# Reading an interface through its variants: a minibinder for a PIN-like protein

The target is a DUF5615 family PIN-like protein from Cytophagales, possibly a single domain of it.

Target sequence: MKLLLDANLSYRLVKKLSDTFPDCLHVTRTGLPVPADDSMIWQWAKRNDYLIVTNDDDFYNLANLFGFPPNVVLLRMGNQSSSGVV

Starting minibinder: DEDEEIDVTISANGKEFERRLTRRAFKMLFRLLLKSKLRFVIRVRIKKGKRPGAFFLFYFLAYLFGDEDEPEGLSPEEIEELRRIAEEIARQQ

All structures and binding effects here, however plausible, are computed rather than measured.

## 1. p.Arg45Thr

As long as p.Arg45Thr is included, the binder is predicted to track the parent, meaning the best design so far, closely. In the binder's third strand, Arg45 only grazes target Arg76 and Gly78, and threonine still brushes Arg76. So marginal a side chain probably has little to lose. The starting design remains the parent.

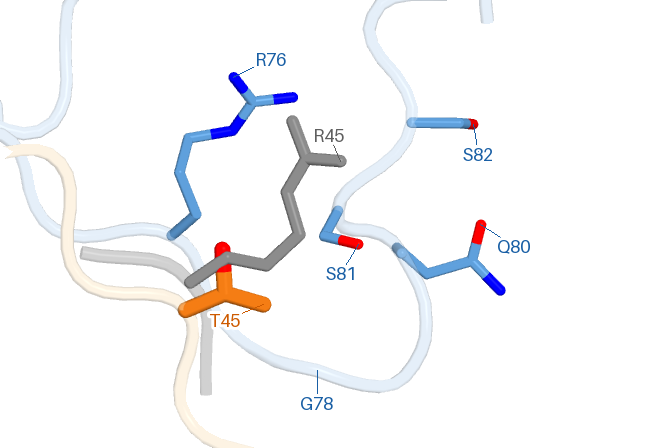
p.Arg45Thr near target Arg76 and Gly78, with the old side chain gray, the new one orange and target residues blue. Here and below, any dashes link polar atoms that lie close in one sampled model; the text counts only contacts that most of the models share.

## 2. p.Leu34Phe/p.Leu57Met

After p.Leu34Phe/p.Leu57Met, the binder shows parity with the parent in predicted affinity. In its first helix, Phe34 rests on target Met1 as leucine did. In its second, Met57 keeps leucine's contacts with target Leu13, Leu75 and Met77. Both positions stay hydrophobic and keep their partners, which may explain the tolerance. Neither replacement is retained.

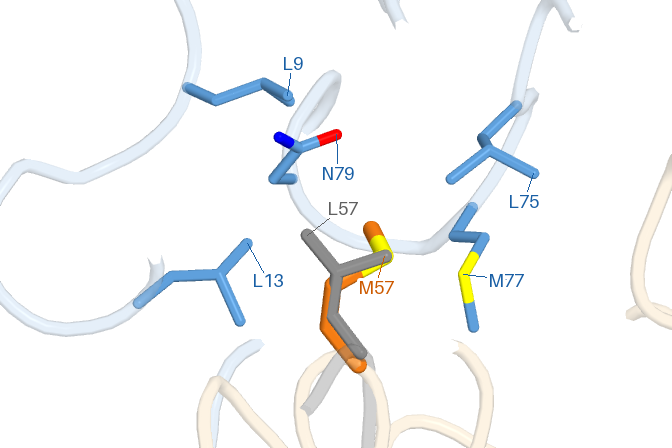
p.Leu57Met beside target Leu13, Leu75 and Met77.

## 3. p.Leu34Phe/p.Arg39Gln

The pair p.Leu34Phe/p.Arg39Gln is computed to be binding-neutral. Binder Phe34 again meets target Met1, while binder loop residue 39 trades target Pro69 for Phe68. This suggests that the loop can do without arginine's charge. The parent stands.

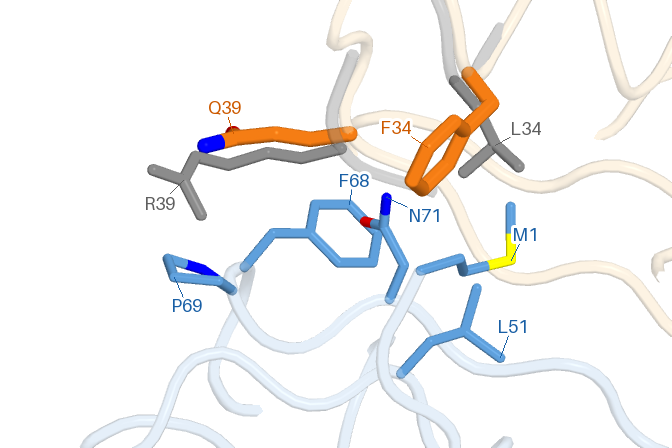
p.Leu34Phe/p.Arg39Gln with target Met1, Leu51, Phe68 and Pro69.

## 4. p.Phe58Leu

Assuming the binder acquires p.Phe58Leu, the complex is expected to be about as stable as before. From the binder's second helix, leucine reaches the same helical target residues as phenylalanine: Leu13, Lys16 and Leu17. An aromatic ring seems unnecessary here, but the parent keeps Phe58.

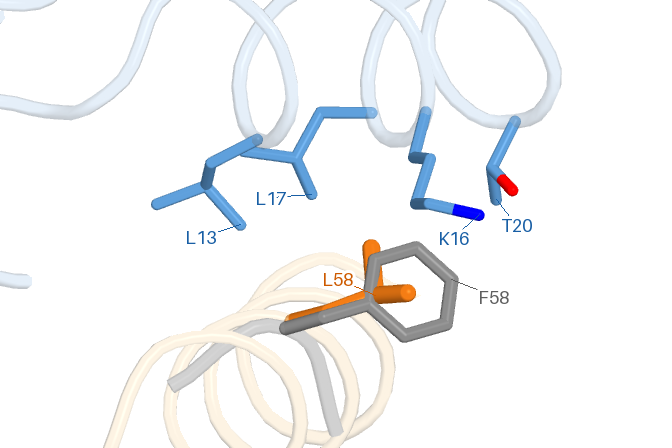
p.Phe58Leu facing target Leu13, Lys16 and Leu17.

## 5. p.Ala62Leu

With p.Ala62Leu, the modelled complex holds together much as before. Alanine and leucine both lean on target Phe21 from the binder's second helix. The larger side chain finds no new partner, so its extra bulk apparently earns nothing. Ala62 stays.

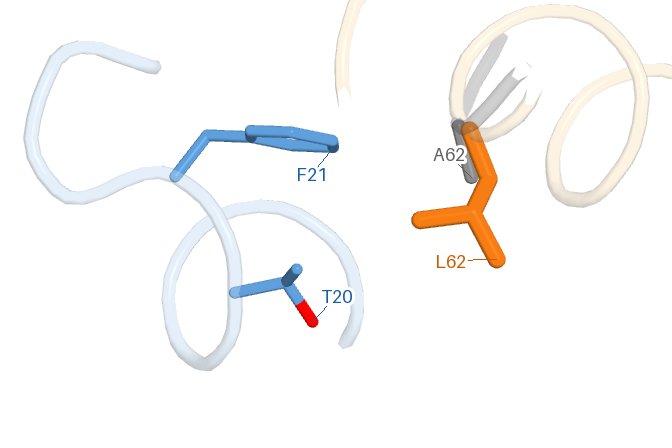
p.Ala62Leu next to target Thr20 and Phe21.

## 6. p.Phe40Asp/p.Leu61Ala

As long as it carries p.Phe40Asp/p.Leu61Ala, the binder is predicted to fall far short of the parent. No reliable bound arrangement emerges, so only the old contacts can guide us. Binder loop residue Phe40 lies against target Asn71 and hydrogen-bonds through its backbone to Asn71 and Val72. Leu61, in the binder's second helix, sits against target Leu17, Val53 and Leu75.

Aspartate puts a charge where a ring was, and alanine is too short to fill leucine's space. Either could be responsible, and both are discarded.

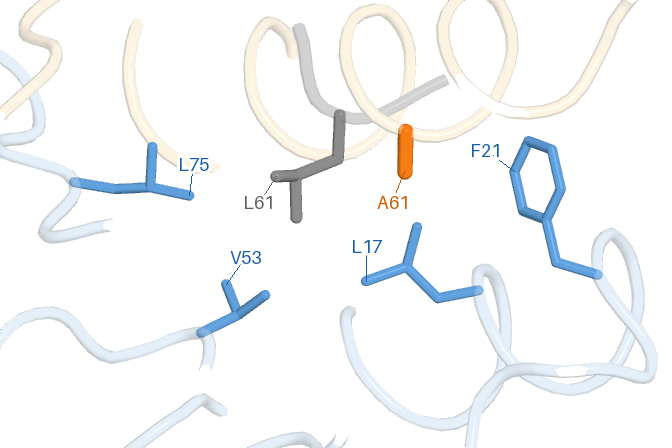
p.Leu61Ala among target Leu17, Phe21, Val53 and Leu75.

## 7. p.Leu61Asn

After p.Leu61Asn, the binder shows a large loss in predicted affinity, and again cannot be placed with confidence. This time position 61 changes alone. Asparagine is near leucine in size, but the side chains of target Leu17, Val53 and Leu75 offer its amide no hydrogen bonds. Together with the previous variant, this suggests a need for both bulk and nonpolar character. Leu61 is kept.

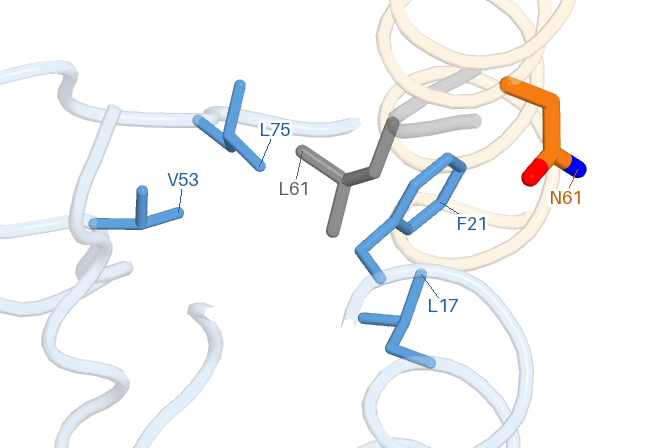
p.Leu61Asn, laid onto the parent's pose, with target Leu17, Val53 and Leu75.

## 8. p.Leu34Met/p.Val41Met

The pair p.Leu34Met/p.Val41Met is a predicted gain for binding. Binder Met34 keeps target Met1 and adds Leu51. In the binder's third strand, Met41 preserves valine's contacts with target Tyr60 and Val72 and exchanges Ala63 for Phe68.

Long, flexible methionines plausibly reach hydrophobic surface that the branched residues miss, though we cannot divide the credit. Binder Phe30 also moves from target Val73 to Met1, but it does so in the neutral Phe34 variants too. This variant becomes the parent.

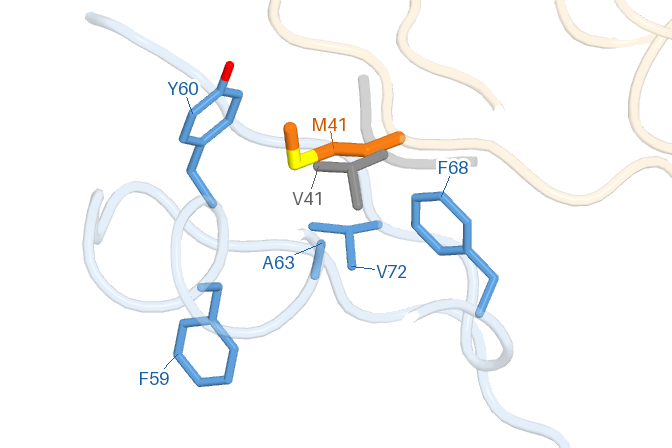
p.Val41Met with target Tyr60, Ala63, Phe68 and Val72.

## 9. p.Met34Gln/p.Met41Glu

Assuming the binder acquires p.Met34Gln/p.Met41Glu, the modelled complex is far less stable. Binder Gln34 loses target Leu51, and Glu41 holds on to Tyr60 but loses Phe68 and Val72. Hydrogen bonds also vanish between binder Glu16 and target Tyr60, and between the backbones of binder Phe40 and target Val72.

The new side chains roughly match methionine in length, so polarity is the likely problem, at one position or both. The methionines stay.

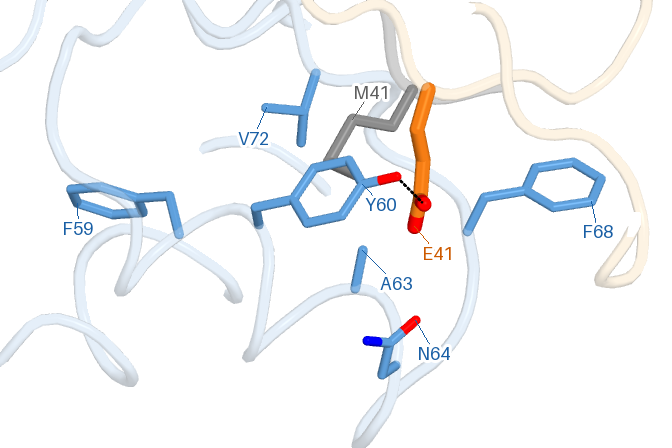
p.Met41Glu near target Tyr60, Phe68 and Val72.

## 10. p.Glu16Trp/p.Arg39Leu

Owing to p.Glu16Trp/p.Arg39Leu, the complex is predicted to weaken. Glu16, in the binder's second strand, hydrogen-bonds to target Tyr60, whereas tryptophan makes only glancing contact. Binder Leu39 covers target Phe68 and Pro69 just as the parent's arginine does, and binder Phe30 slips off target Leu51.

The missing hydrogen bond is the likelier cause, although no variant isolates it. Both replacements are dropped.

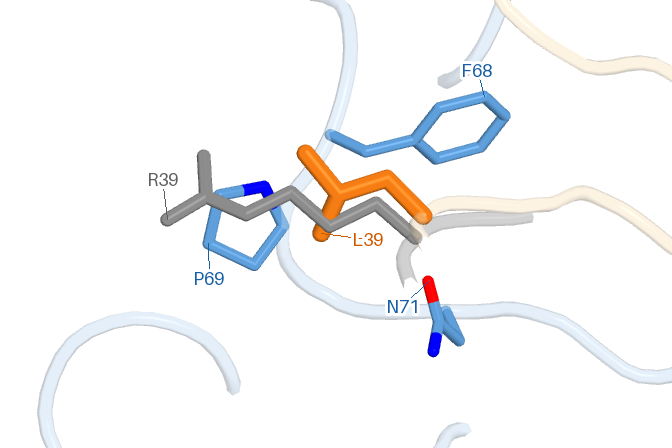
p.Arg39Leu beside target Phe68, Pro69 and Asn71.

## 11. p.Ala62Thr

With p.Ala62Thr included, the binder is expected to keep pace with the parent. Threonine only skims target Leu17 and Phe21, while binder Pro52 picks up target Met77. Alanine, leucine and threonine all serve at position 62, which suggests it contributes little. The parent is unchanged.

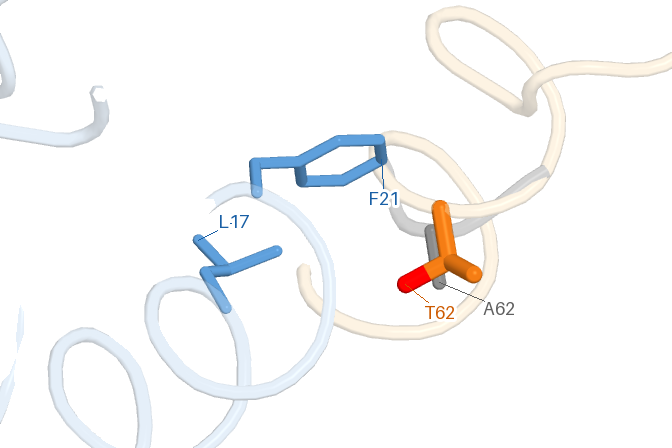
p.Ala62Thr near target Leu17 and Phe21.

## 12. p.Phe40Leu/p.Phe60Val

After p.Phe40Leu/p.Phe60Val, predicted affinity drops sharply, and no trustworthy binding geometry is found. In the parent, binder Phe40 lies on target Asn71, and Phe60 reaches target Leu75 from the binder's second helix.

Both replacements are hydrophobic but smaller, so lost volume may matter, at the interface or within the binder's own fold. Neither position is tested alone, so the cause remains open. Both rings are kept.

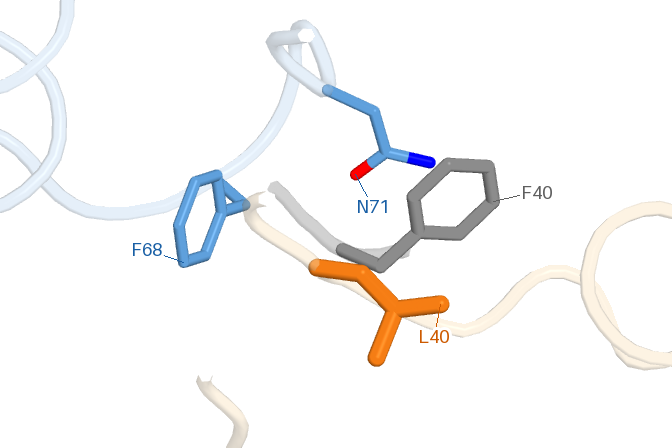
p.Phe40Leu beside target Phe68 and Asn71.

## 13. p.Lys48Arg

By prediction, p.Lys48Arg is binding-neutral. This binder loop residue shifts its contact from target Gly78 to Asn79. One long, positive side chain seems as good as another at this edge of the site, and Lys48 stays.

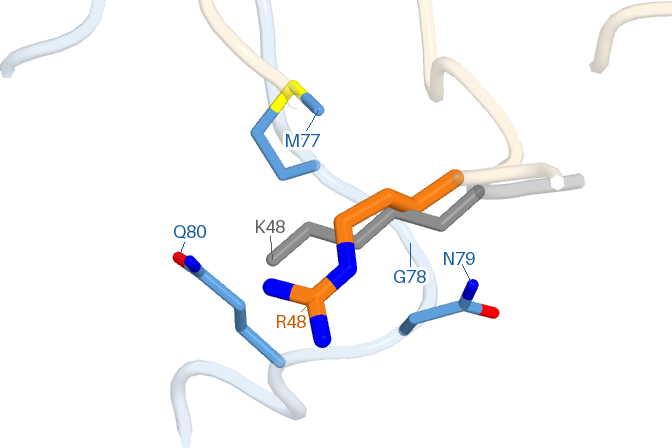
p.Lys48Arg alongside target Gly78 and Asn79.

## 14. p.Leu38Asp/p.Phe65Leu

Assuming the binder takes on p.Leu38Asp/p.Phe65Leu, the computed complex is much less stable. Binder loop residue 38 keeps its backbone hydrogen bond to target Asn71. In the binder's second helix, Leu65 retains target Leu3 and Phe21 and gains Cys24, but gives up the ring's contacts with Met1 and Val53. Binder Phe30 also leaves target Leu51.

Leucine may underfill this hydrophobic patch, though the new charge at position 38 could also be costly. The parent stands.

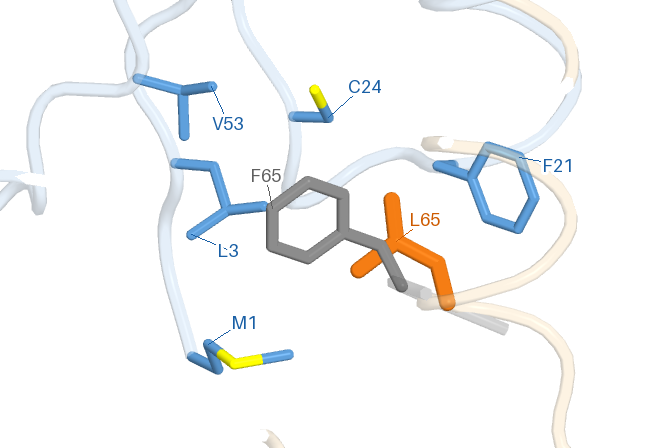
p.Phe65Leu with target Met1, Leu3, Phe21, Cys24 and Val53.

## 15. p.Ile42Met/p.Arg43Ile

Owing to p.Ile42Met/p.Arg43Ile, the modelled complex strengthens. In the binder's third strand, Met42 preserves the backbone hydrogen bonds to target Val72 and Leu74. Ile43 touches target Tyr60, Leu74 and Arg76 as arginine did, but no longer holds a positive charge near Arg76. Binder Met41 additionally reaches target Leu74.

Relief of repulsion is a reasonable explanation, and β-branched isoleucine suits a strand, but Met42 may share the credit. This variant becomes the parent.

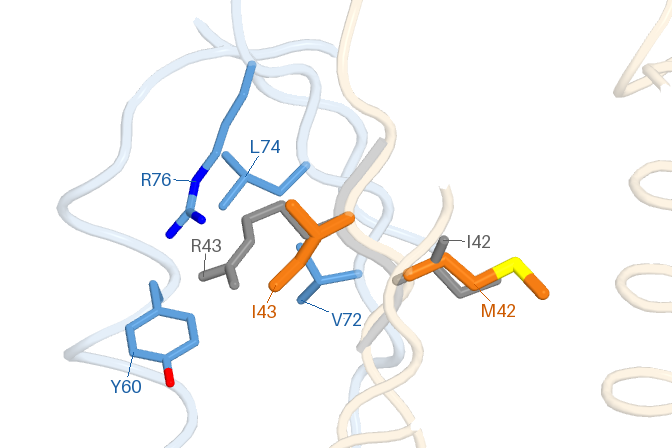
p.Ile42Met/p.Arg43Ile against target Tyr60, Val72, Leu74 and Arg76.

## 16. p.Ile46Phe

As long as p.Ile46Phe is included, the binder is predicted to outbind the parent. At the end of the binder's third strand, Ile46 touches target Met77 and forms backbone hydrogen bonds to Arg76 and Gly78. Phenylalanine gives these up and settles against target Leu75. Elsewhere, binder Met34, Leu61 and Phe65 pick up target Leu51, Leu13 and Val73, respectively.

Better hydrophobic packing across the interface apparently outweighs the lost bonds. The replacement is carried forward.

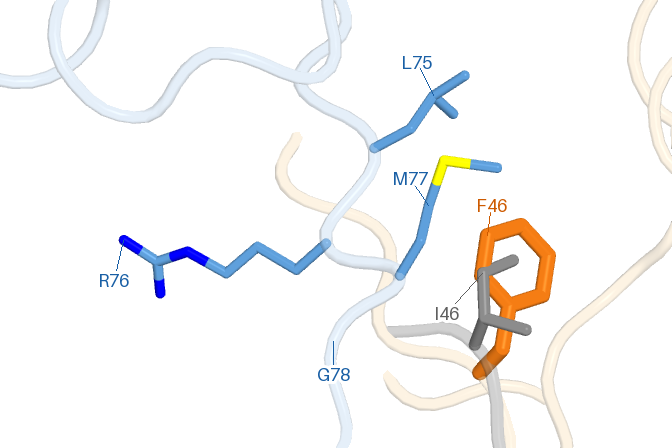
p.Ile46Phe with target Leu75, Arg76, Met77 and Gly78.

## What the predictions favor

The best design carries p.Leu34Met/p.Val41Met/p.Ile42Met/p.Arg43Ile/p.Ile46Phe. It has a confidently modelled interface and is predicted to bind far better than the starting design.

Its sequence: DEDEEIDVTISANGKEFERRLTRRAFKMLFRLLMKSKLRFMMIVRFKKGKRPGAFFLFYFLAYLFGDEDEPEGLSPEEIEELRRIAEEIARQQ

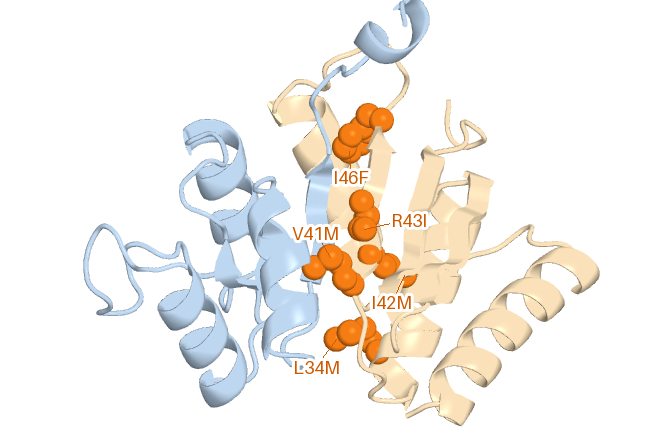
The whole final complex, with the target pale blue, the binder pale orange and side chains that differ from the start as orange spheres.

The predictions favor a binder whose backbone pairs with target Val72, Leu74 and Arg76 through positions 40, 42 and 44, with hydrophobic side chains on both faces of that strand pairing. On one face, Met41 and Ile43 cover the region around target Tyr60 and Leu74, and Glu16 supplies a hydrogen bond to Tyr60. On the other, Phe46 and Leu61 meet target Leu75, while Phe65 spreads over Leu3, Phe21, Leu51, Val53 and Val73, with Met34 also on Leu51.

Single replacements give the firmest guidance: phenylalanine over isoleucine at binder position 46, and leucine over asparagine at 61. Support for Glu16, the methionines, Ile43 and the rings at 40, 60 and 65 comes from paired changes and is less certain. Binder positions 45, 48, 58 and 62 tolerate the alternatives tried.

The models argue against polar side chains on the hydrophobic patches, against shrinking the large residues that anchor the binder there and, more tentatively, against a positive charge at binder position 43 beside target Arg76.